# Shaping an antibody Fv against a bacterial AsnC/Lrp domain

The target is a bacterial protein containing the ligand-binding domain of AsnC/Lrp transcription regulators.

Target sequence: MKAYVLIHVRPGSVPEVVRNLRRVGGILEANMTFGPYDVVAVVETTDVNRLGPLVAGEIQPIPGVLDTLTCLVVDPI

The site spans a helix ending in Arg22, Arg23 and Val24, the turn and strand from Gly25 to Ala30, a strand and loop from Val43 to Asp47, and a helix bearing Arg50, Pro53, Leu54, Gly57 and Glu58.

Starting Fv: VH: DVQLVESGGGLVQPGGSLRLSCTVSGISVSRLDITWVRQAPGKGLEYIGYILPLDETDYADSVKGRFTISKDTSKNTVYLQMNSLRAEDTAVYYCARFDIDTRGLDLWGQGTLVTVSS VL: DIQMTQSPSTLSASVGDRVTITCQSSQNLKDPYRLSWYQQKPGKAPKLLIYWASNLQSGVPSRFSGSGSGTEFTLTISSLQPDDFATYYCAGRLSGATWTFGQGTKLEIK

A model of the two together, with the target as the first chain:
Amino acid sequence: MKAYVLIHVRPGSVPEVVRNLRRVGGILEANMTFGPYDVVAVVETTDVNRLGPLVAGEIQPIPGVLDTLTCLVVDPI
Amino acid sequence: DVQLVESGGGLVQPGGSLRLSCTVSGISVSRLDITWVRQAPGKGLEYIGYILPLDETDYADSVKGRFTISKDTSKNTVYLQMNSLRAEDTAVYYCARFDIDTRGLDLWGQGTLVTVSS
Amino acid sequence: DIQMTQSPSTLSASVGDRVTITCQSSQNLKDPYRLSWYQQKPGKAPKLLIYWASNLQSGVPSRFSGSGSGTEFTLTISSLQPDDFATYYCAGRLSGATWTFGQGTKLEIK
């Protein structure tokens, strides 16, 4: 399963947050974005219930991260 | 049915160089977090370094500046380039997958022996 | 960097015994998902045994269990079997940091 982690970042901290995200195990993409969120990370998991340790333990503690929103990719019906 | 296979080990003189390969099957190496771990004869496991999907690398202090990890996506292979080899680098070298779900090293190759001796 | 210290270094026990191996980290790991246990038999690669400090990897017998948090973790084998002769390692990885292995515990049968 693919997920997008949308990240709000303290003004001026985006480059440092992207740099730190690139060092997190399991991050497939980490890009600055223009829009309501400042950074989008892409991850994959075989069990959505196991994203908590990644998001809470690895992403949210990064200096400059204000909050996150996780969007799970699903197939349209 | 992802598999990791190390190769390239052998006998080398002190100060020499050797390149190990970790060939991946069943998945693209571009999606993998690969860690190198070595084990000297009769000793414990020692972390060496890693390469992440976004190409970030890290190295243990004992090998920093001498060892380099890289990957070739066209050959689906991770390399460990070892330079300025010393007797204390004698070990079995393993490559292992970091699994995002378990947060552990859930898949290991069989290992390849490197012997550094005059 | 964190240090991982296992005790005992060698453990002798009989088939059927309950054995316990401890692992201490020099720093609070903060979350149990950062601690894993590995089994290694002579001439073979290590095998992941326990993840998240207490969860059994697929295919691992239920006689194995793990517990602990913070700085102290344990691996327990409730009824030792002949196949359990091996060296056991704990390992941890802080965010963005290196892997650190304990020095290992060799389990021998009397």

Numbering is sequential along each chain. Binder residues are marked VH or VL, and unmarked residues belong to the target. Every structure here is predicted, and every binding outcome is inferred from those structures without measurement.

## Charged contacts of VH

The first candidate is VH E56V/R103L. VH Glu56 lies against Arg22 and forms a salt bridge with Arg23, while VH Arg103 pairs with Glu58. Predicted binding is reduced. The valine still meets Arg23 and the leucine finds Pro53, but both salt bridges vanish, which probably explains the loss.

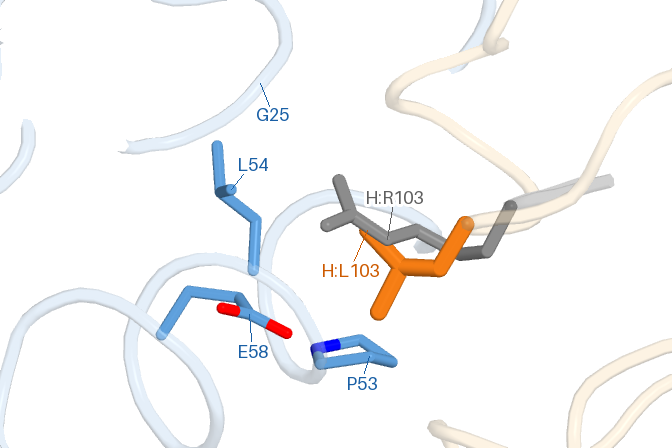
VH R103L near Pro53 and Glu58, with the old side chain gray, the new one orange and target residues blue. Each close-up shows one of several predicted models, with close polar atoms joined by dashes; the text counts only contacts that most of the models share.

VH R31L/E56Y replaces VH Arg31, the salt-bridge partner of Glu44, along with the glutamate facing Arg22 and Arg23. It is expected to be a far weaker binder than the starting design. Its placement on the target is too uncertain to interpret, so blaming the lost charges is conjecture.

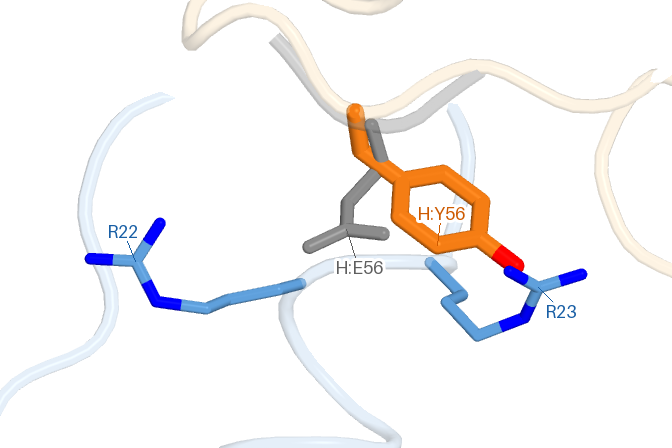
VH E56Y beside Arg22 and Arg23, overlaid on the earlier pose.

## CDR-H2 and the VL edge

In VH P53I with VL N55L, the original proline rests against Leu28 and the asparagine has no consistent partner. Predicted affinity is much higher, making this the best design so far and the base for further mutations. VH Ile53 retains Leu28, and VL Leu55 grazes Arg50. Hydrogen bonds to the target backbone appear elsewhere: VH Asp33 to Gly26, VH Arg103 to Gly25 and VL Tyr33 to Gly57. The Fv may seat more closely, though neither mutation can be credited alone.

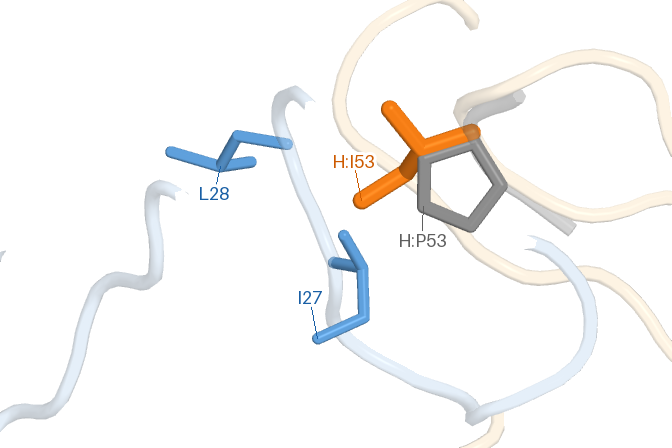
VH P53I beside Ile27 and Leu28.

VL R34K changes an arginine that hydrogen-bonds to the Gly57 backbone and pairs with Glu58. The mutation is predicted to be neutral and is not kept. Lysine preserves the backbone bond without the salt bridge, suggesting that this bridge is dispensable.

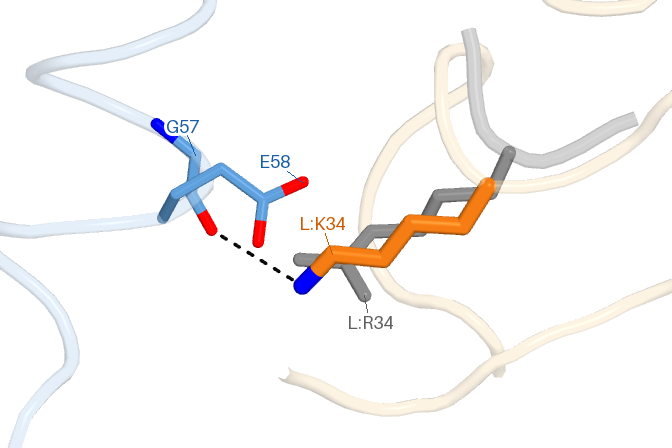
VL R34K beside Gly57 and Glu58.

VH Y50D/L52I alters two neighbors of Arg23: the tyrosine brushes it and the leucine lies against it. This is a much poorer predicted binder. The aspartate gains a salt bridge to Arg23 and the isoleucine keeps contact, but VH Leu54 loses Glu29 and VH Asp101 loses its hydrogen bond to Thr45. A new charge pair apparently cannot offset disturbances elsewhere.

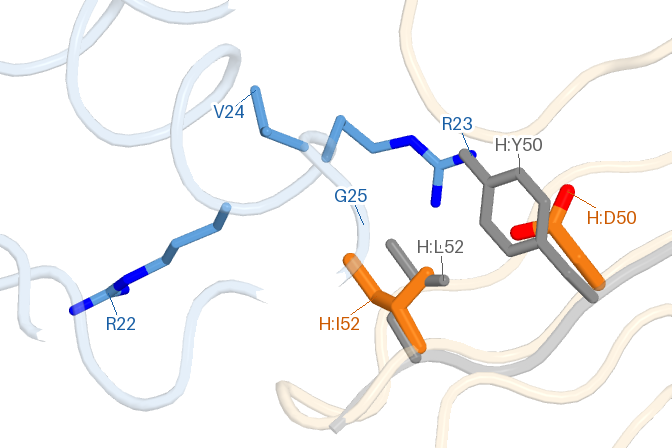
VH Y50D/L52I facing Arg22 through Gly25.

VH Y50L/L54F changes that tyrosine and VH Leu54, which nestles among Arg22, Ile27, Leu28 and Glu29 and bonds to Arg22 through its backbone. Predicted affinity is lower. VH Leu50 has no regular partner, while VH Phe54 reaches Ala30 but loses the backbone bond. The ring may be too bulky to sit as leucine does.

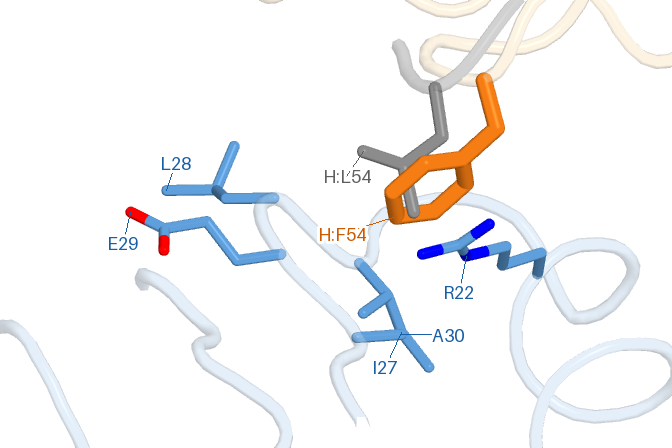
VH L54F among Arg22 and Ile27 through Ala30.

## The glycine turn and neighboring strands

VH F98T removes a ring that covers Gly25. Predicted binding is essentially unchanged, and phenylalanine stays. Threonine makes no lasting contact, but VH Leu52 and VH Ile53 now meet Gly25 and Gly26 respectively, perhaps compensating.

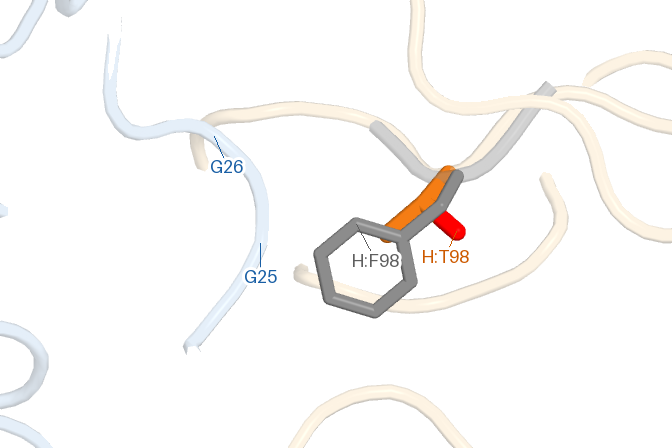
VH F98T near Gly25 and Gly26.

The next candidate combines VH D101S with VL Y33W. The aspartate hydrogen-bonds to Thr45 and Thr46 and touches Arg50; the tyrosine bonds to the backbone of Pro53 and Gly57 and touches Glu58. The pair is predicted to be deleterious. Serine holds Thr45 but loses Thr46, and tryptophan trades the backbone bonds for one to Glu58. Either loss could be responsible.

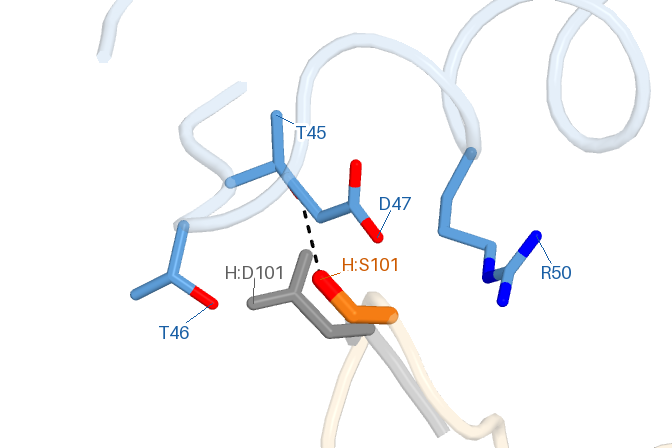
VH D101S near Thr45, Thr46, Asp47 and Arg50.

VH L54Y with VL G96R replaces the leucine between Arg22 and the Leu28 strand, and a glycine skimming Arg23 to Gly25 and Glu58. Predicted binding is sharply reduced. Tyrosine bonds to the Ala30 backbone but gives up Ile27, Leu28 and the bond to Arg22, and the new arginine finds no stable partner. Again an aromatic ring seems a poor fit, although losing the glycine may also matter.

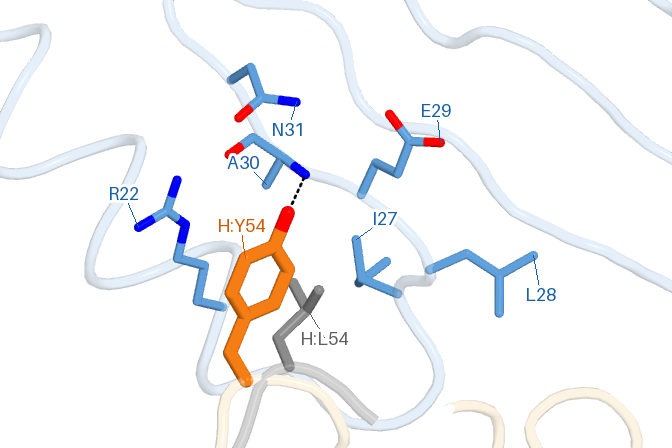
VH L54Y among Arg22 and Ile27 through Asn31.

VL A97P changes an alanine in faint contact with Arg23. It is predicted to be beneficial and joins the best design so far. Proline only skims Arg23 to Gly25, but VH Ile53 gains Gly26 and VH Arg103 bonds to the Val24 backbone, while VL Tyr33 loses its Gly57 bond and Glu58 contact. Proline restricts the backbone and may hold CDR-L3 in a favorable shape.

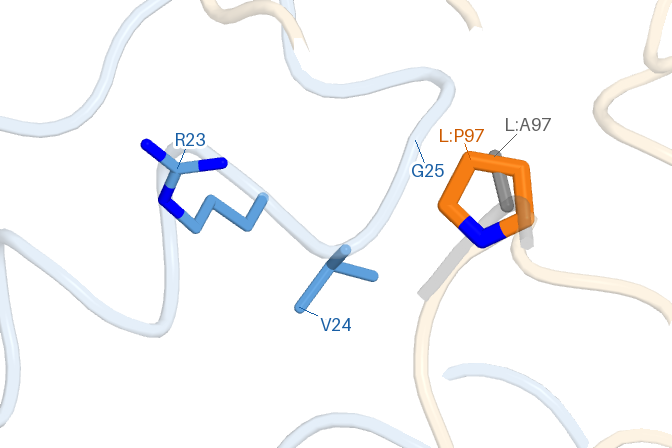
VL A97P beside Arg23, Val24 and Gly25.

In VH I100S/R103T, the isoleucine being replaced touches Gly26 and Leu54, and the arginine engages Leu54, Glu58 and the backbone of Val24 and Gly25. The candidate is expected to be a weaker binder. Serine makes only glancing contacts and threonine no consistent ones, so both are probably too short to fill this space.

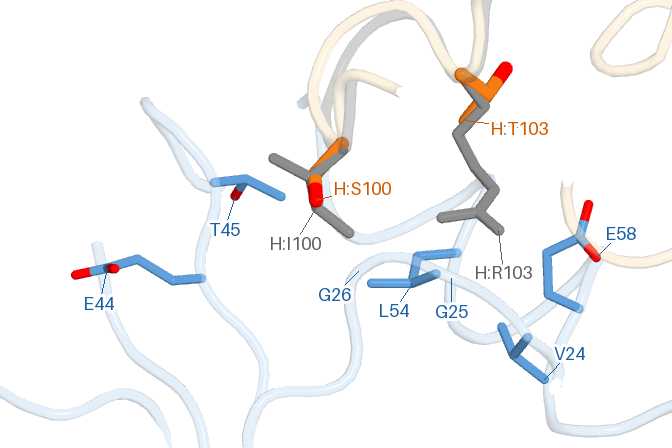
VH I100S/R103T near Gly25, Gly26, Leu54 and Glu58.

## The polar perimeter

VL P32D replaces a proline resting on Gly57. Predicted affinity is about the same, and the mutation is left behind. Aspartate does not engage the target, but VL Tyr33 recovers its Gly57 bond and Glu58 contact, possibly balancing the loss.

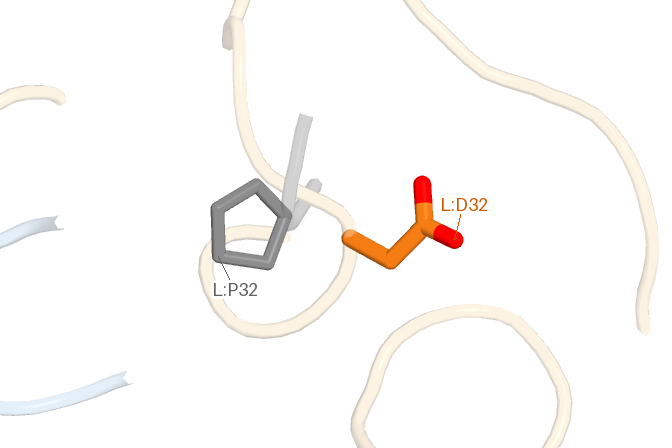
VL P32D, with the earlier binder overlaid on the new pose.

VH R31K swaps the arginine paired with Glu44 for lysine. This is predicted to be neutral, so arginine remains. The salt bridge survives, suggesting that either positive side chain serves.

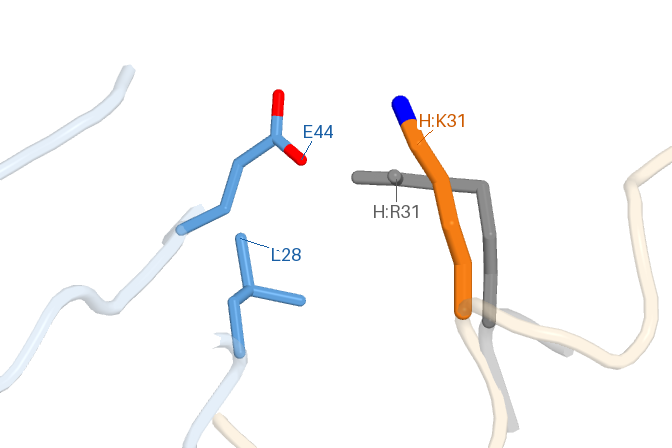
VH R31K near Leu28 and Glu44.

VH D101I replaces the aspartate bonded to Thr45 and Thr46. Predicted affinity is far lower. Isoleucine touches Thr45, Asp47 and Arg50, but its side chain cannot accept hydrogen bonds. Because the mutation comes alone, it is good evidence that this loop needs a polar partner.

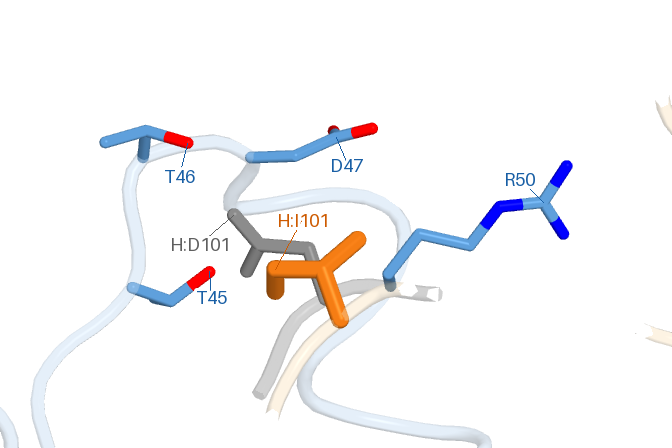
VH D101I beside Thr45, Thr46, Asp47 and Arg50.

VH D58E lengthens an acid that just reaches Arg23. Predicted binding is unchanged, and aspartate is retained. Glutamate's contact is equally marginal, which likely explains the indifference.

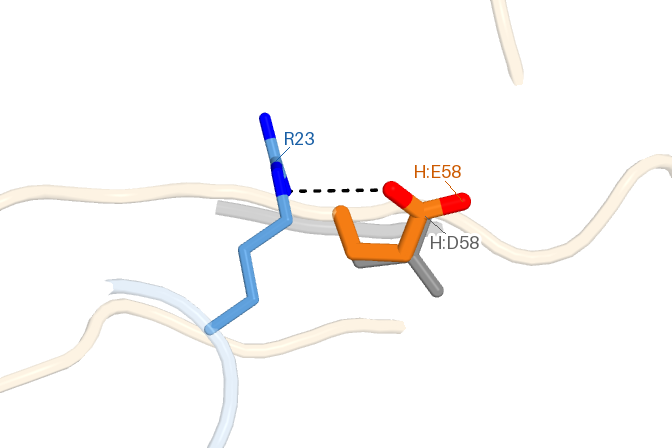
VH D58E near Arg23.

## The helix from Arg50 to Glu58

VL Y33L/Y51D replaces two tyrosines. In the best design so far, VL Tyr33 has no dependable contact, and framework residue VL Tyr51 only grazes Arg50. Predicted binding is improved, and both mutations are carried forward. VL Leu33 lies against Glu58, VL Asp51 forms a salt bridge with Arg50, and VL Trp52 gains Leu54. The charge pair is a plausible cause, but its effect cannot be separated from the leucine's.

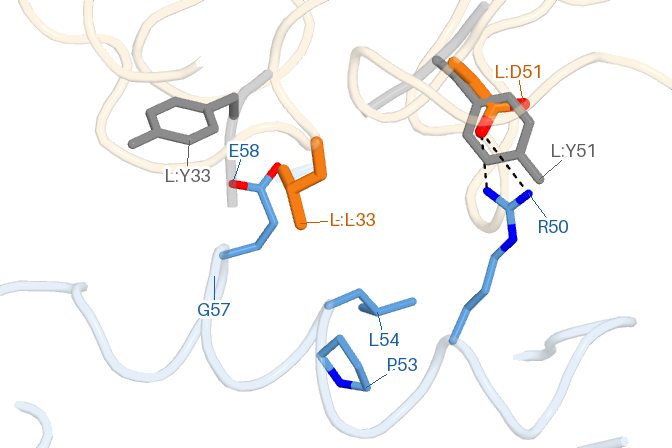
VL Y33L/Y51D near Arg50, Leu54 and Glu58, with the earlier binder overlaid on the new pose.

VH D33S/R103M changes an aspartate that touches Gly25 and bonds to the Gly26 backbone, plus the arginine linking Val24 and Gly25 to Glu58. The result is a poorer predicted binder. Serine bonds to the Gly25 backbone instead, while methionine reaches Leu54 and Glu58 without polar bonds. Length alone seems unable to replace arginine's charged tip.

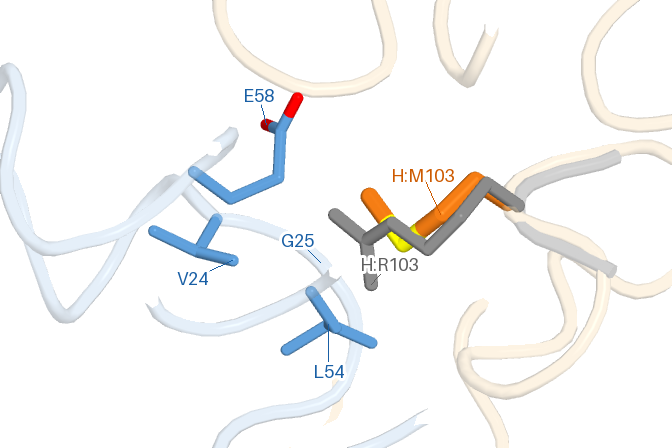
VH R103M among Val24, Gly25, Leu54 and Glu58.

VH R103P with VL P97L replaces the same arginine and the proline skimming Arg23 to Gly25. The pair is predicted to be strongly deleterious. No reliable bound arrangement emerges, so contacts cannot explain the result, though both mutations could reshape their loops.

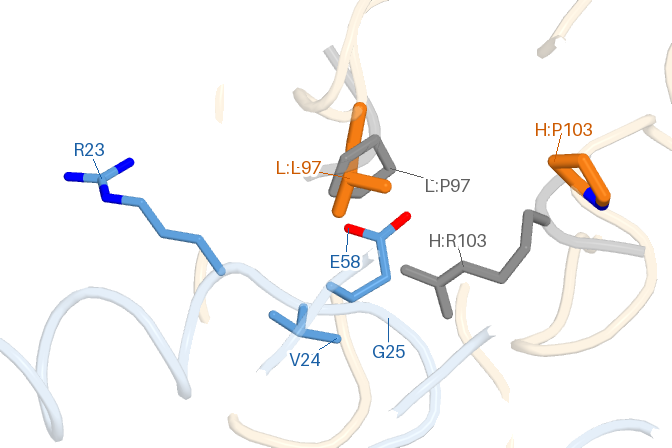
VH R103P and VL P97L near Arg23 through Gly25 and Glu58.

## The assembled interface

The best design overall carries VH P53I and VL Y33L/Y51D/N55L/A97P, and is expected to be a far stronger binder than the starting Fv.

Final Fv: VH: DVQLVESGGGLVQPGGSLRLSCTVSGISVSRLDITWVRQAPGKGLEYIGYILILDETDYADSVKGRFTISKDTSKNTVYLQMNSLRAEDTAVYYCARFDIDTRGLDLWGQGTLVTVSS VL: DIQMTQSPSTLSASVGDRVTITCQSSQNLKDPLRLSWYQQKPGKAPKLLIDWASLLQSGVPSRFSGSGSGTEFTLTISSLQPDDFATYYCAGRLSGPTWTFGQGTKLEIK

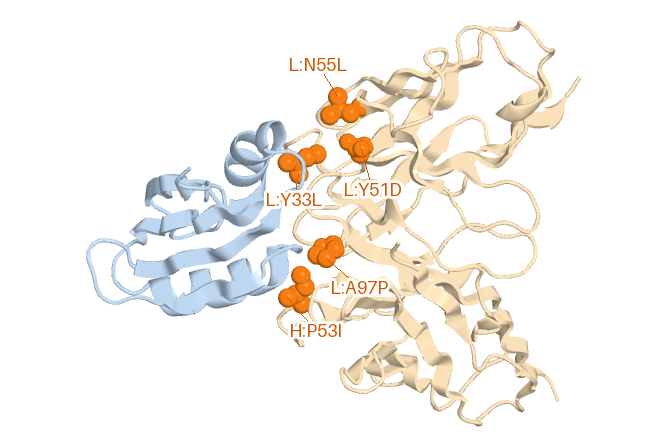
The final complex, with the target pale blue, the binder pale orange and mutated side chains as orange spheres.

The predictions favor charges that complement the site: acids at VH 56 for Arg22 and Arg23 and at VL 51 for Arg50, and arginine or lysine at VH 31 for Glu44. In CDR-H3, they favor VH Asp101 for bonding to Thr45 and Thr46, and VH Arg103 for joining the glycine turn to Glu58. Aliphatic side chains suit VH 53, VH 54, VH 100 and VL 33, and proline suits VL 97. Many of these preferences rest on paired mutations; VH Asp101 and VL Pro97 have the most direct support.

The models argue against aromatic rings at VH 54, a hydrophobic residue at VH 101, and uncharged replacements at VH 56 or VH 103. Both candidates that replace VH Tyr50 also fare poorly. On this target, added contacts appear most useful when the central hydrogen bonds and salt bridges survive.